Target, a hemerythrin-like domain-containing protein from Betaproteobacteria: MRPLRPGRAPVPSPKPLETTMNRIAEFNAEANAVTDREHEEQLRLLQALSDAVERQAAASEVASMLEALISYSEAHFMSEELLMRMKSYDDYEDHQDDHVNMLTSMQFMAVAHEAGHTALIPGKVHDVLNFITLHIATRDKRLADYLRLGN

Starting binder, a 65-residue minibinder: DYFEENMDYLRRRLPPAEVERVEAELRRLAAEFAARRGISEEDLLNDPALFPEFVAFIRERLLAQ

Here is the predicted structure of the unmutated complex.
């Protein structure tokens, strides 16, 4: 039995620019409703993790948050990579390298927590948040443009 | 659970025929992975502790290169 679909946020990254016509909004409404949701979830998990560490949450709570962050990110990145393979995306390798980099940073935080160095996590979260923001604005935008133009 | 999230992501972006092909391939890999570990596909898909290992298997078969 498959679970039901959650509500989604149809949030384009677009600027509803200029006027009544929104070329970017049309493109982004289709891609962004989904991309924004996955990015929002990753960003939310990262921020929640940093906040929990700064509030000195229990070690088991921090471990659970790290597990959730990593599992969600692995699932999302795999879906995106499958899409890229299905579309023969020409920038697949650089995009996938970013995913490896982000997962490596998340795994670093899990190892640091297990080793008792939980205080390192907020700084690393800051680094990952900056990286994923740039990733969305560059790599994910390029992919979204590719999909739009290749139809 | 995560399997369904993957399929939902792809359904929103791919034509149904392409989604069917990907789903068939992923289910074939699930069967192969489960067989290698001596478990059923149902056990695999209902056990969230196995999901990260299954993802690694998928990456090795479909995404590496």

The site is a mostly helical face of the target, centred on the stretch from Glu67 to Lys87, which mixes acidic and hydrophobic side chains. All structures and outcomes here are computed, with no measurements behind them. Each round is compared with the reference, meaning the best design so far. At first that is the starting binder, which has no reliable predicted placement on the target.

Round 1 makes Leu26Val in binder helix 2, with Ile58Glu and Leu63Asn in helix 4. Without a settled pose, the old residues have no known partners. Introduced into the reference, the trio produces a predicted loss in binding. The pose stays uncertain, so contacts offer no explanation.

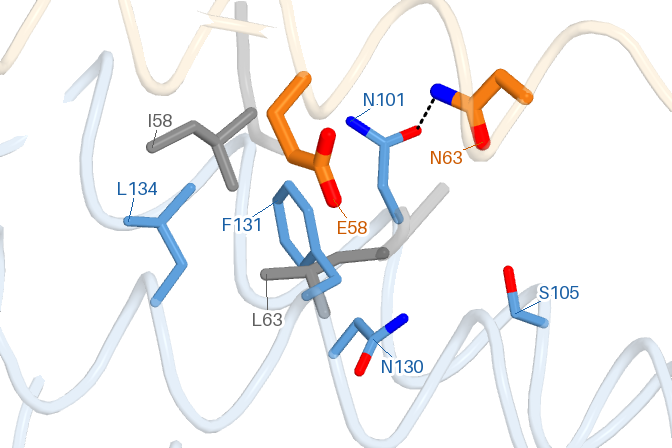
Leu63Asn and Ile58Glu near target Asn101, Asn130 and Phe131, with the old binder overlaid on the new pose (old side chains gray, new ones orange, target residues blue). Only one of the repeated predictions is pictured each time, with dashes for its possible hydrogen bonds; the text goes by what most predictions agree on, which may be fewer bonds.

Round 2 tries Glu4Gln in helix 1, Leu14Ala in the following loop and Glu18Lys in helix 2, again with no contacts to go on. The prediction for this set is affinity-reducing. The binder still fails to settle, and no single substitution can be blamed.

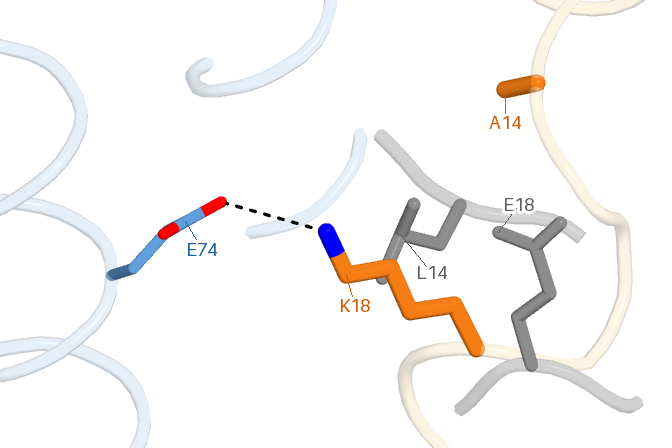
Glu18Lys and Leu14Ala with target Glu74, the old binder superimposed on the new pose.

Round 3 is Glu5Ile, at a helix 1 position with no established partner. This variant gains a great deal of predicted affinity and becomes the reference. The binder now has a credible pose, with Ile5 against target Ala75. Burying a glutamate costs it its water, whereas isoleucine can cover a small nonpolar patch cheaply, which probably lets the helix dock.

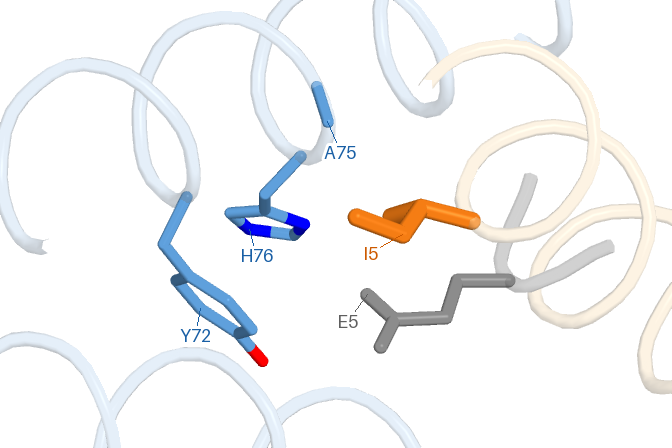
Glu5Ile beside target Tyr72, Ala75 and His76.

Round 4 is Leu63Tyr, where the leucine rests against target Tyr92 and Gln96. Once the tyrosine is in, affinity is expected to be lower. It keeps both partners and hydrogen bonds to them, but binder Arg59 loses its packing on target Met78 and Gln96. That shift may outweigh the new bonds, which also have to compete with water.

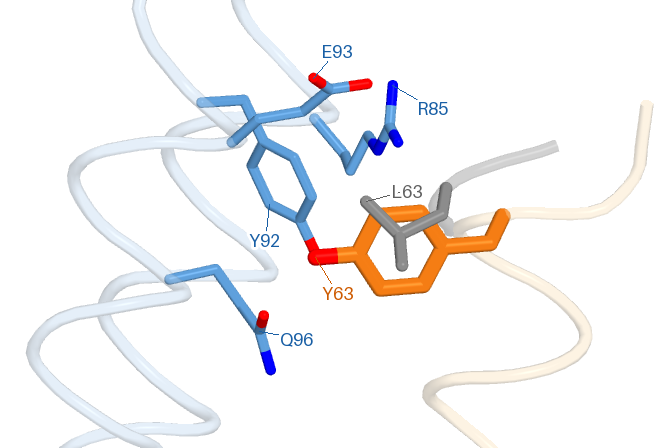
Leu63Tyr with target Arg85, Tyr92, Glu93 and Gln96.

Round 5 combines Tyr2Phe, Leu10Val and Val55Arg. Binder Tyr2 has no persistent contact, Leu10 lies on target Leu82 and Leu83, and Val55 on target Met78. Together they produce no net change in modelled binding, so the reference stands. Phe2 stays unengaged, and Val10 trades Leu82 for target Ser79. Arg55 keeps Met78 and adds a salt bridge to target Glu74, while binder Arg59 and Leu63 leave target Gln96. Gains and losses plausibly cancel.

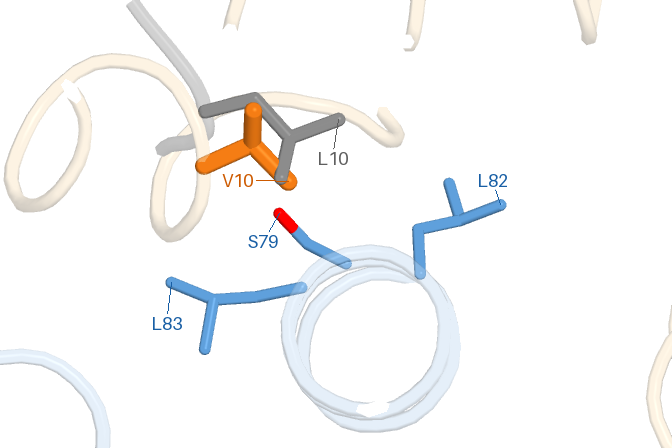
Leu10Val next to target Ser79, Leu82 and Leu83.

Round 6 pairs Arg21Gln with Ala49Arg. Binder Arg21 only grazes target Met86, and Ala49, in helix 4, has no regular partner. The pair comes out as affinity-neutral in the prediction and is not kept. Gln21 remains marginal, and Arg49 forms a salt bridge with target Glu67. Binder Leu62 comes away from target Glu81 and Leu82, perhaps offsetting the new ion pair.

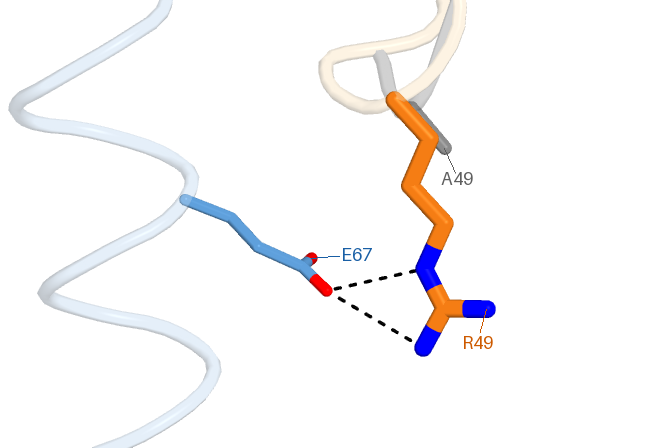
Ala49Arg and target Glu67, with the old binder aligned to the new pose.

Round 7 makes Asn6Tyr and Val22Trp. Binder Asn6 brushes target Ala75, Met78 and Ser79, while Val22, in helix 2, sits on target Leu82 and Met86. The variant loses much of its predicted affinity. It no longer holds a dependable pose. Large rings replacing compact residues may well prop the surfaces apart, though either one could be responsible.

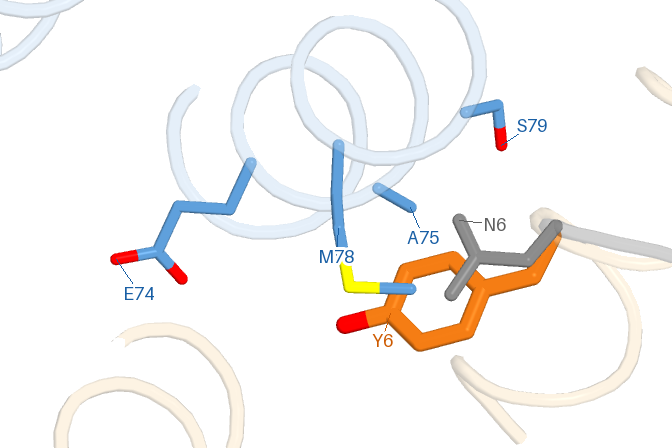
Asn6Tyr among target Glu74, Ala75, Met78 and Ser79.

Round 8 brings back Ala49Arg, this time with Pro52Gln. Binder Ala49 is unengaged and Pro52 just reaches target Glu74. With both in the sequence, predicted affinity is higher, and they are carried forward. Arg49 again pairs with target Glu67, Gln52 packs against target Ile70, and binder Tyr2 hydrogen bonds to target Ser71. Since Arg49 brought no net gain in round 6, Gln52 or the combination looks important, although Arg49 was never tried alone. Removing a proline may also steady helix 4.

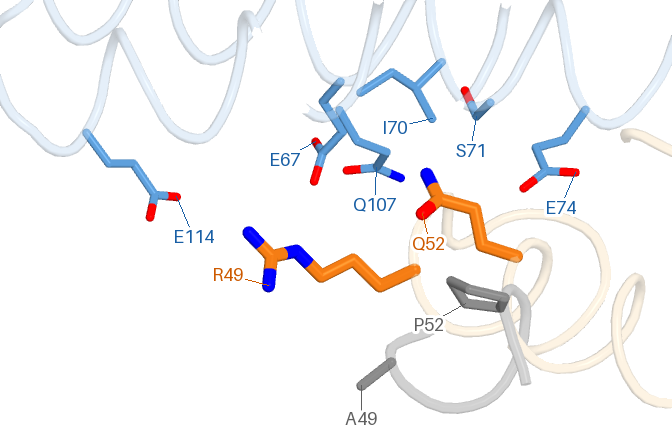
Pro52Gln and Ala49Arg facing target Glu67, Ile70, Ser71 and Glu74.

Round 9 tries Asn6Ser and Arg13His in helix 1. Binder Asn6 now hydrogen bonds to target Ser79 and the backbone of Ala75, and Arg13 leans on target Leu83. Added to the reference, they produce a computed gain in binding, and both stay. Ser6 keeps the Ala75 bond and His13 keeps Leu83. Binder Tyr2 picks up target Tyr72 and Leu10 picks up Ser79, although salt bridges to target Arg37 and Lys87 disappear. The shorter side chains may let the helix seat better, but the credit cannot be divided.

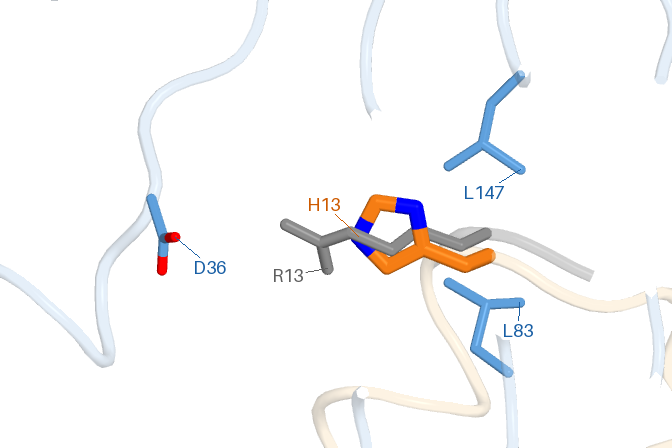
Arg13His with target Asp36, Leu83 and Leu147.

Round 10 is Gln65Glu, at the binder's C-terminus, where the glutamine scarcely meets target Arg85. The predicted effect is neutral, and the reference is unchanged. Glu65 is just as distant despite its complementary charge, probably because a mobile chain end holds an ion pair poorly.

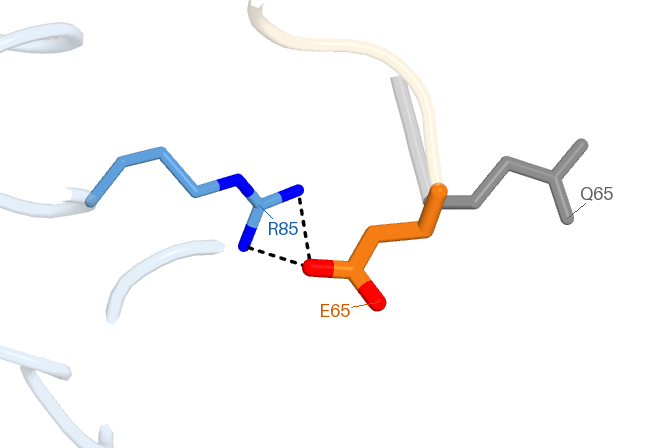
Gln65Glu near target Arg85.

Round 11 makes Arg12Asn and Val22Phe. Binder Arg12 forms a salt bridge with target Glu38 while lying against the like-charged Arg37, and Val22 touches target Met86. This variant suffers a large drop in predicted affinity. Asn12 shifts to target Asn32 and Val34, giving up the salt bridge. Phe22 reaches target Leu82 as well as Met86, but binder Tyr9 loses Glu38 and Leu10 loses target Leu83. Both aromatics tried at position 22 accompany steep losses, which suggests crowding, though neither was tested alone and the missing charge could matter too.

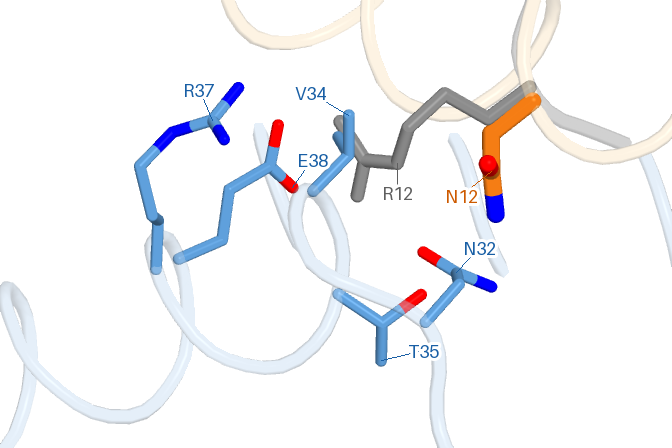
Arg12Asn with target Asn32, Val34, Arg37 and Glu38.

Round 12 is Arg59Phe, replacing a helix 4 arginine that bridges target Glu74 and Glu81. Once the phenylalanine is in, expected affinity is far lower. The ring packs on target Met78 and Glu81, but the salt bridges are gone and binder Val55, Leu62 and Leu63 all shed contacts. These glutamates apparently need a positive partner, and nonpolar packing does not compensate.

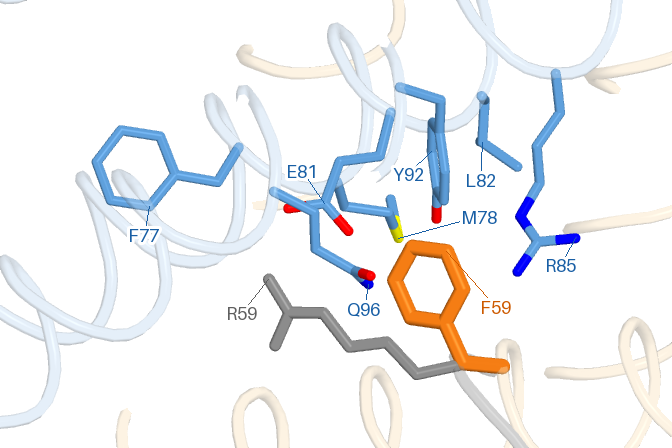
Arg59Phe surrounded by target Phe77, Met78, Glu81 and Leu82.

Round 13 pairs Leu63Phe with Ala64Gly. Binder Leu63 now lies against target Glu81, Leu82 and Arg85, with a backbone hydrogen bond to the arginine, which Ala64 also skims. The pair produces no net change in predicted binding and is set aside. Phe63 keeps the packing without the bond, and Gly64 has no lasting contact. A ring seems to fit here, so size alone probably does not explain the tyrosine result in round 4.

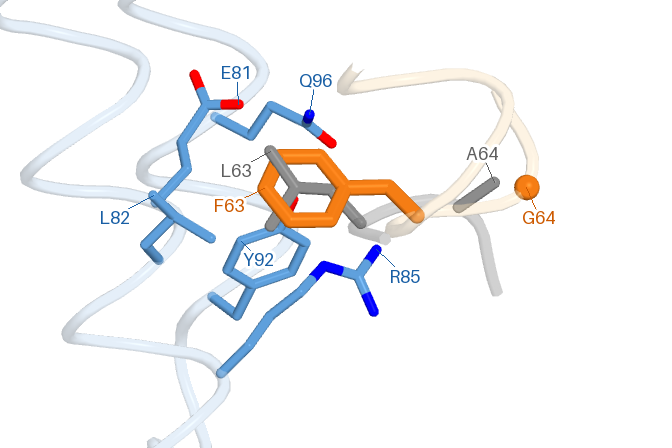
Leu63Phe and Ala64Gly beside target Glu81, Leu82 and Arg85.

Round 14 makes Phe33Leu in helix 2, with Leu50Asp and Ile58Val in helix 4. Only Ile58 has a steady target partner, Met78. The set is predicted to enhance affinity and becomes the reference. Val58 stays on Met78, binder Phe54 joins it, and the Leu63 backbone hydrogen bonds to target Tyr92 and Gln96. Leu33 and Asp50 remain off the interface. The smaller valine may let helix 4 settle, or the other two may act through the binder's fold.

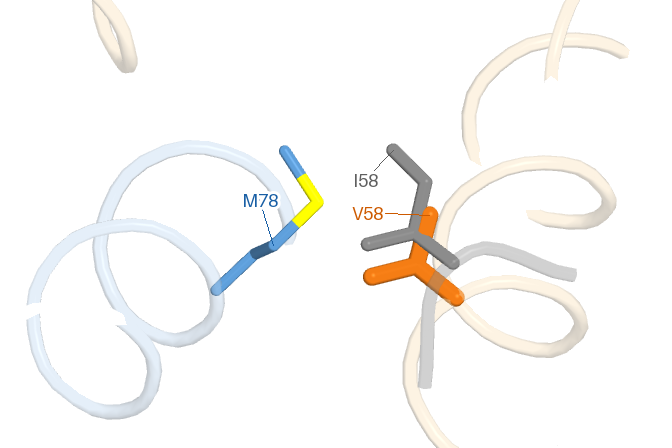
Ile58Val against target Met78.

Round 15 tries Pro48Leu and Gln52Asn. The backbone of binder Pro48 hydrogen bonds to target Ser71, as does Gln52, which also packs on target Ile70. The variant loses predicted affinity. Leu48 touches target Glu67 and Ser71 without the backbone bond, Asn52 keeps Ser71 but no longer reaches Ile70, and binder Phe54 leaves target Met78. Either the shorter reach or the loss of a proline suited to the start of a helix could be the cause.

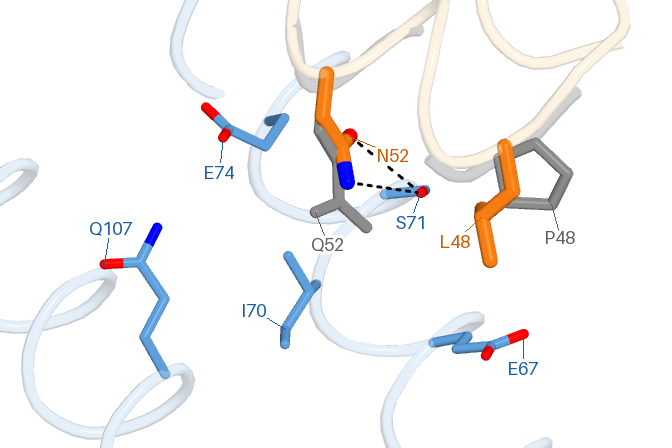
Gln52Asn and Pro48Leu with target Glu67, Ile70 and Ser71.

Round 16 is Ser6Ala, removing the hydroxyl of a serine that hydrogen bonds to the backbone of target Ala75. With alanine there, modelled affinity is about the same, and the serine stays. Ala6 makes only glancing contact with target Ala75, Met78 and Ser79. The bond looks dispensable, and being small may matter more.

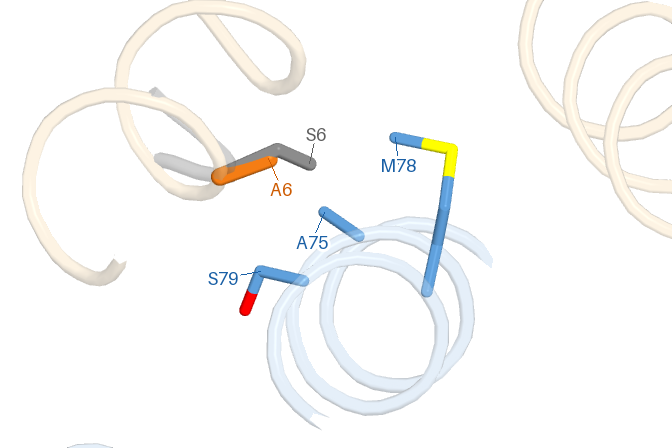
Ser6Ala near target Ala75, Met78 and Ser79.

Round 17 is Gln52Arg, where the glutamine engages target Ile70 and Ser71. Introduced into the reference, it leaves predicted binding essentially unchanged and is not adopted. Arg52 packs on both, reaches target Glu74 and forms a salt bridge with target Glu67. However, the Ser71 hydrogen bond goes, as do the binder's Leu63 backbone bonds, so this looks like an even trade.

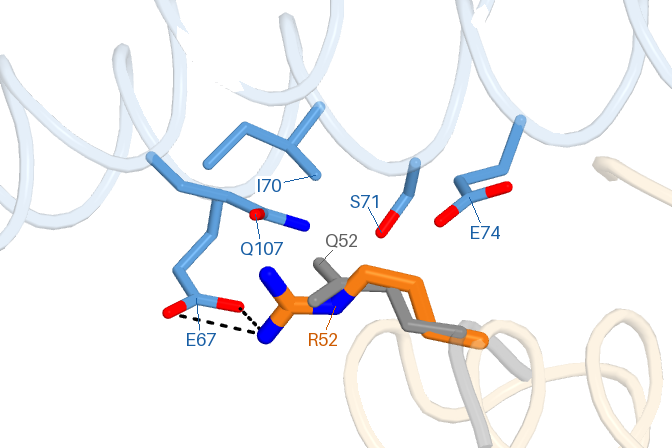
Gln52Arg with target Glu67, Ile70, Ser71 and Glu74.

The best design is the round 14 reference, carrying Glu5Ile, Asn6Ser, Arg13His, Phe33Leu, Ala49Arg, Leu50Asp, Pro52Gln and Ile58Val. It is predicted to bind far better than the start, with a confidently modelled interface.

Final sequence: DYFEISMDYLRRHLPPAEVERVEAELRRLAAELAARRGISEEDLLNDPRDFQEFVAFVRERLLAQ

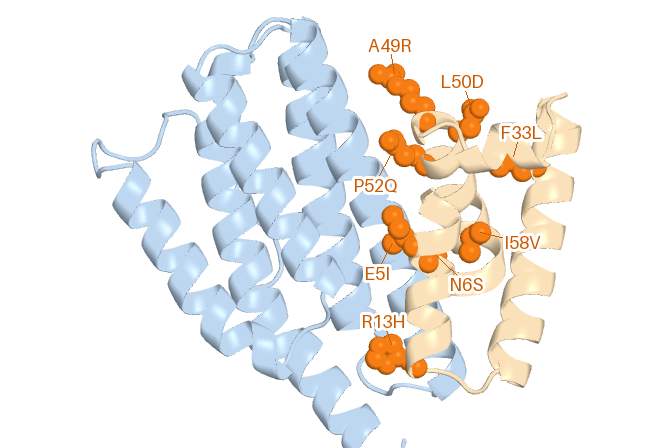
The final complex, with the target pale blue, the binder pale orange and side chains that differ from the start as orange spheres.

For this target, the predictions favor a hydrophobic interface with well-placed positive charges along its edges. The clearest preferences, each shown by a lone substitution, are a nonpolar residue at binder position 5, over target Tyr72 and Ala75, and arginine at 59, between target Glu74 and Glu81. Binder Tyr9, Leu10, Leu14, Val22 and Leu26 cover the patch around target Leu82, Leu83 and Met86, while Phe54, Val55 and Val58 surround target Met78.

With less certainty, they favor a small residue at binder position 6, proline at 48, and a side chain at 52 long enough to reach target Ile70. Binder Arg12 suits target Glu38, and Arg49 suits target Glu67 and Glu114. They argue against glutamate at 5, phenylalanine at 59 and tyrosine at 63, and probably against large aromatics at 6 and 22. Extra salt bridges and hydrogen bonds bring no dependable predicted gain when existing contacts are lost along the way.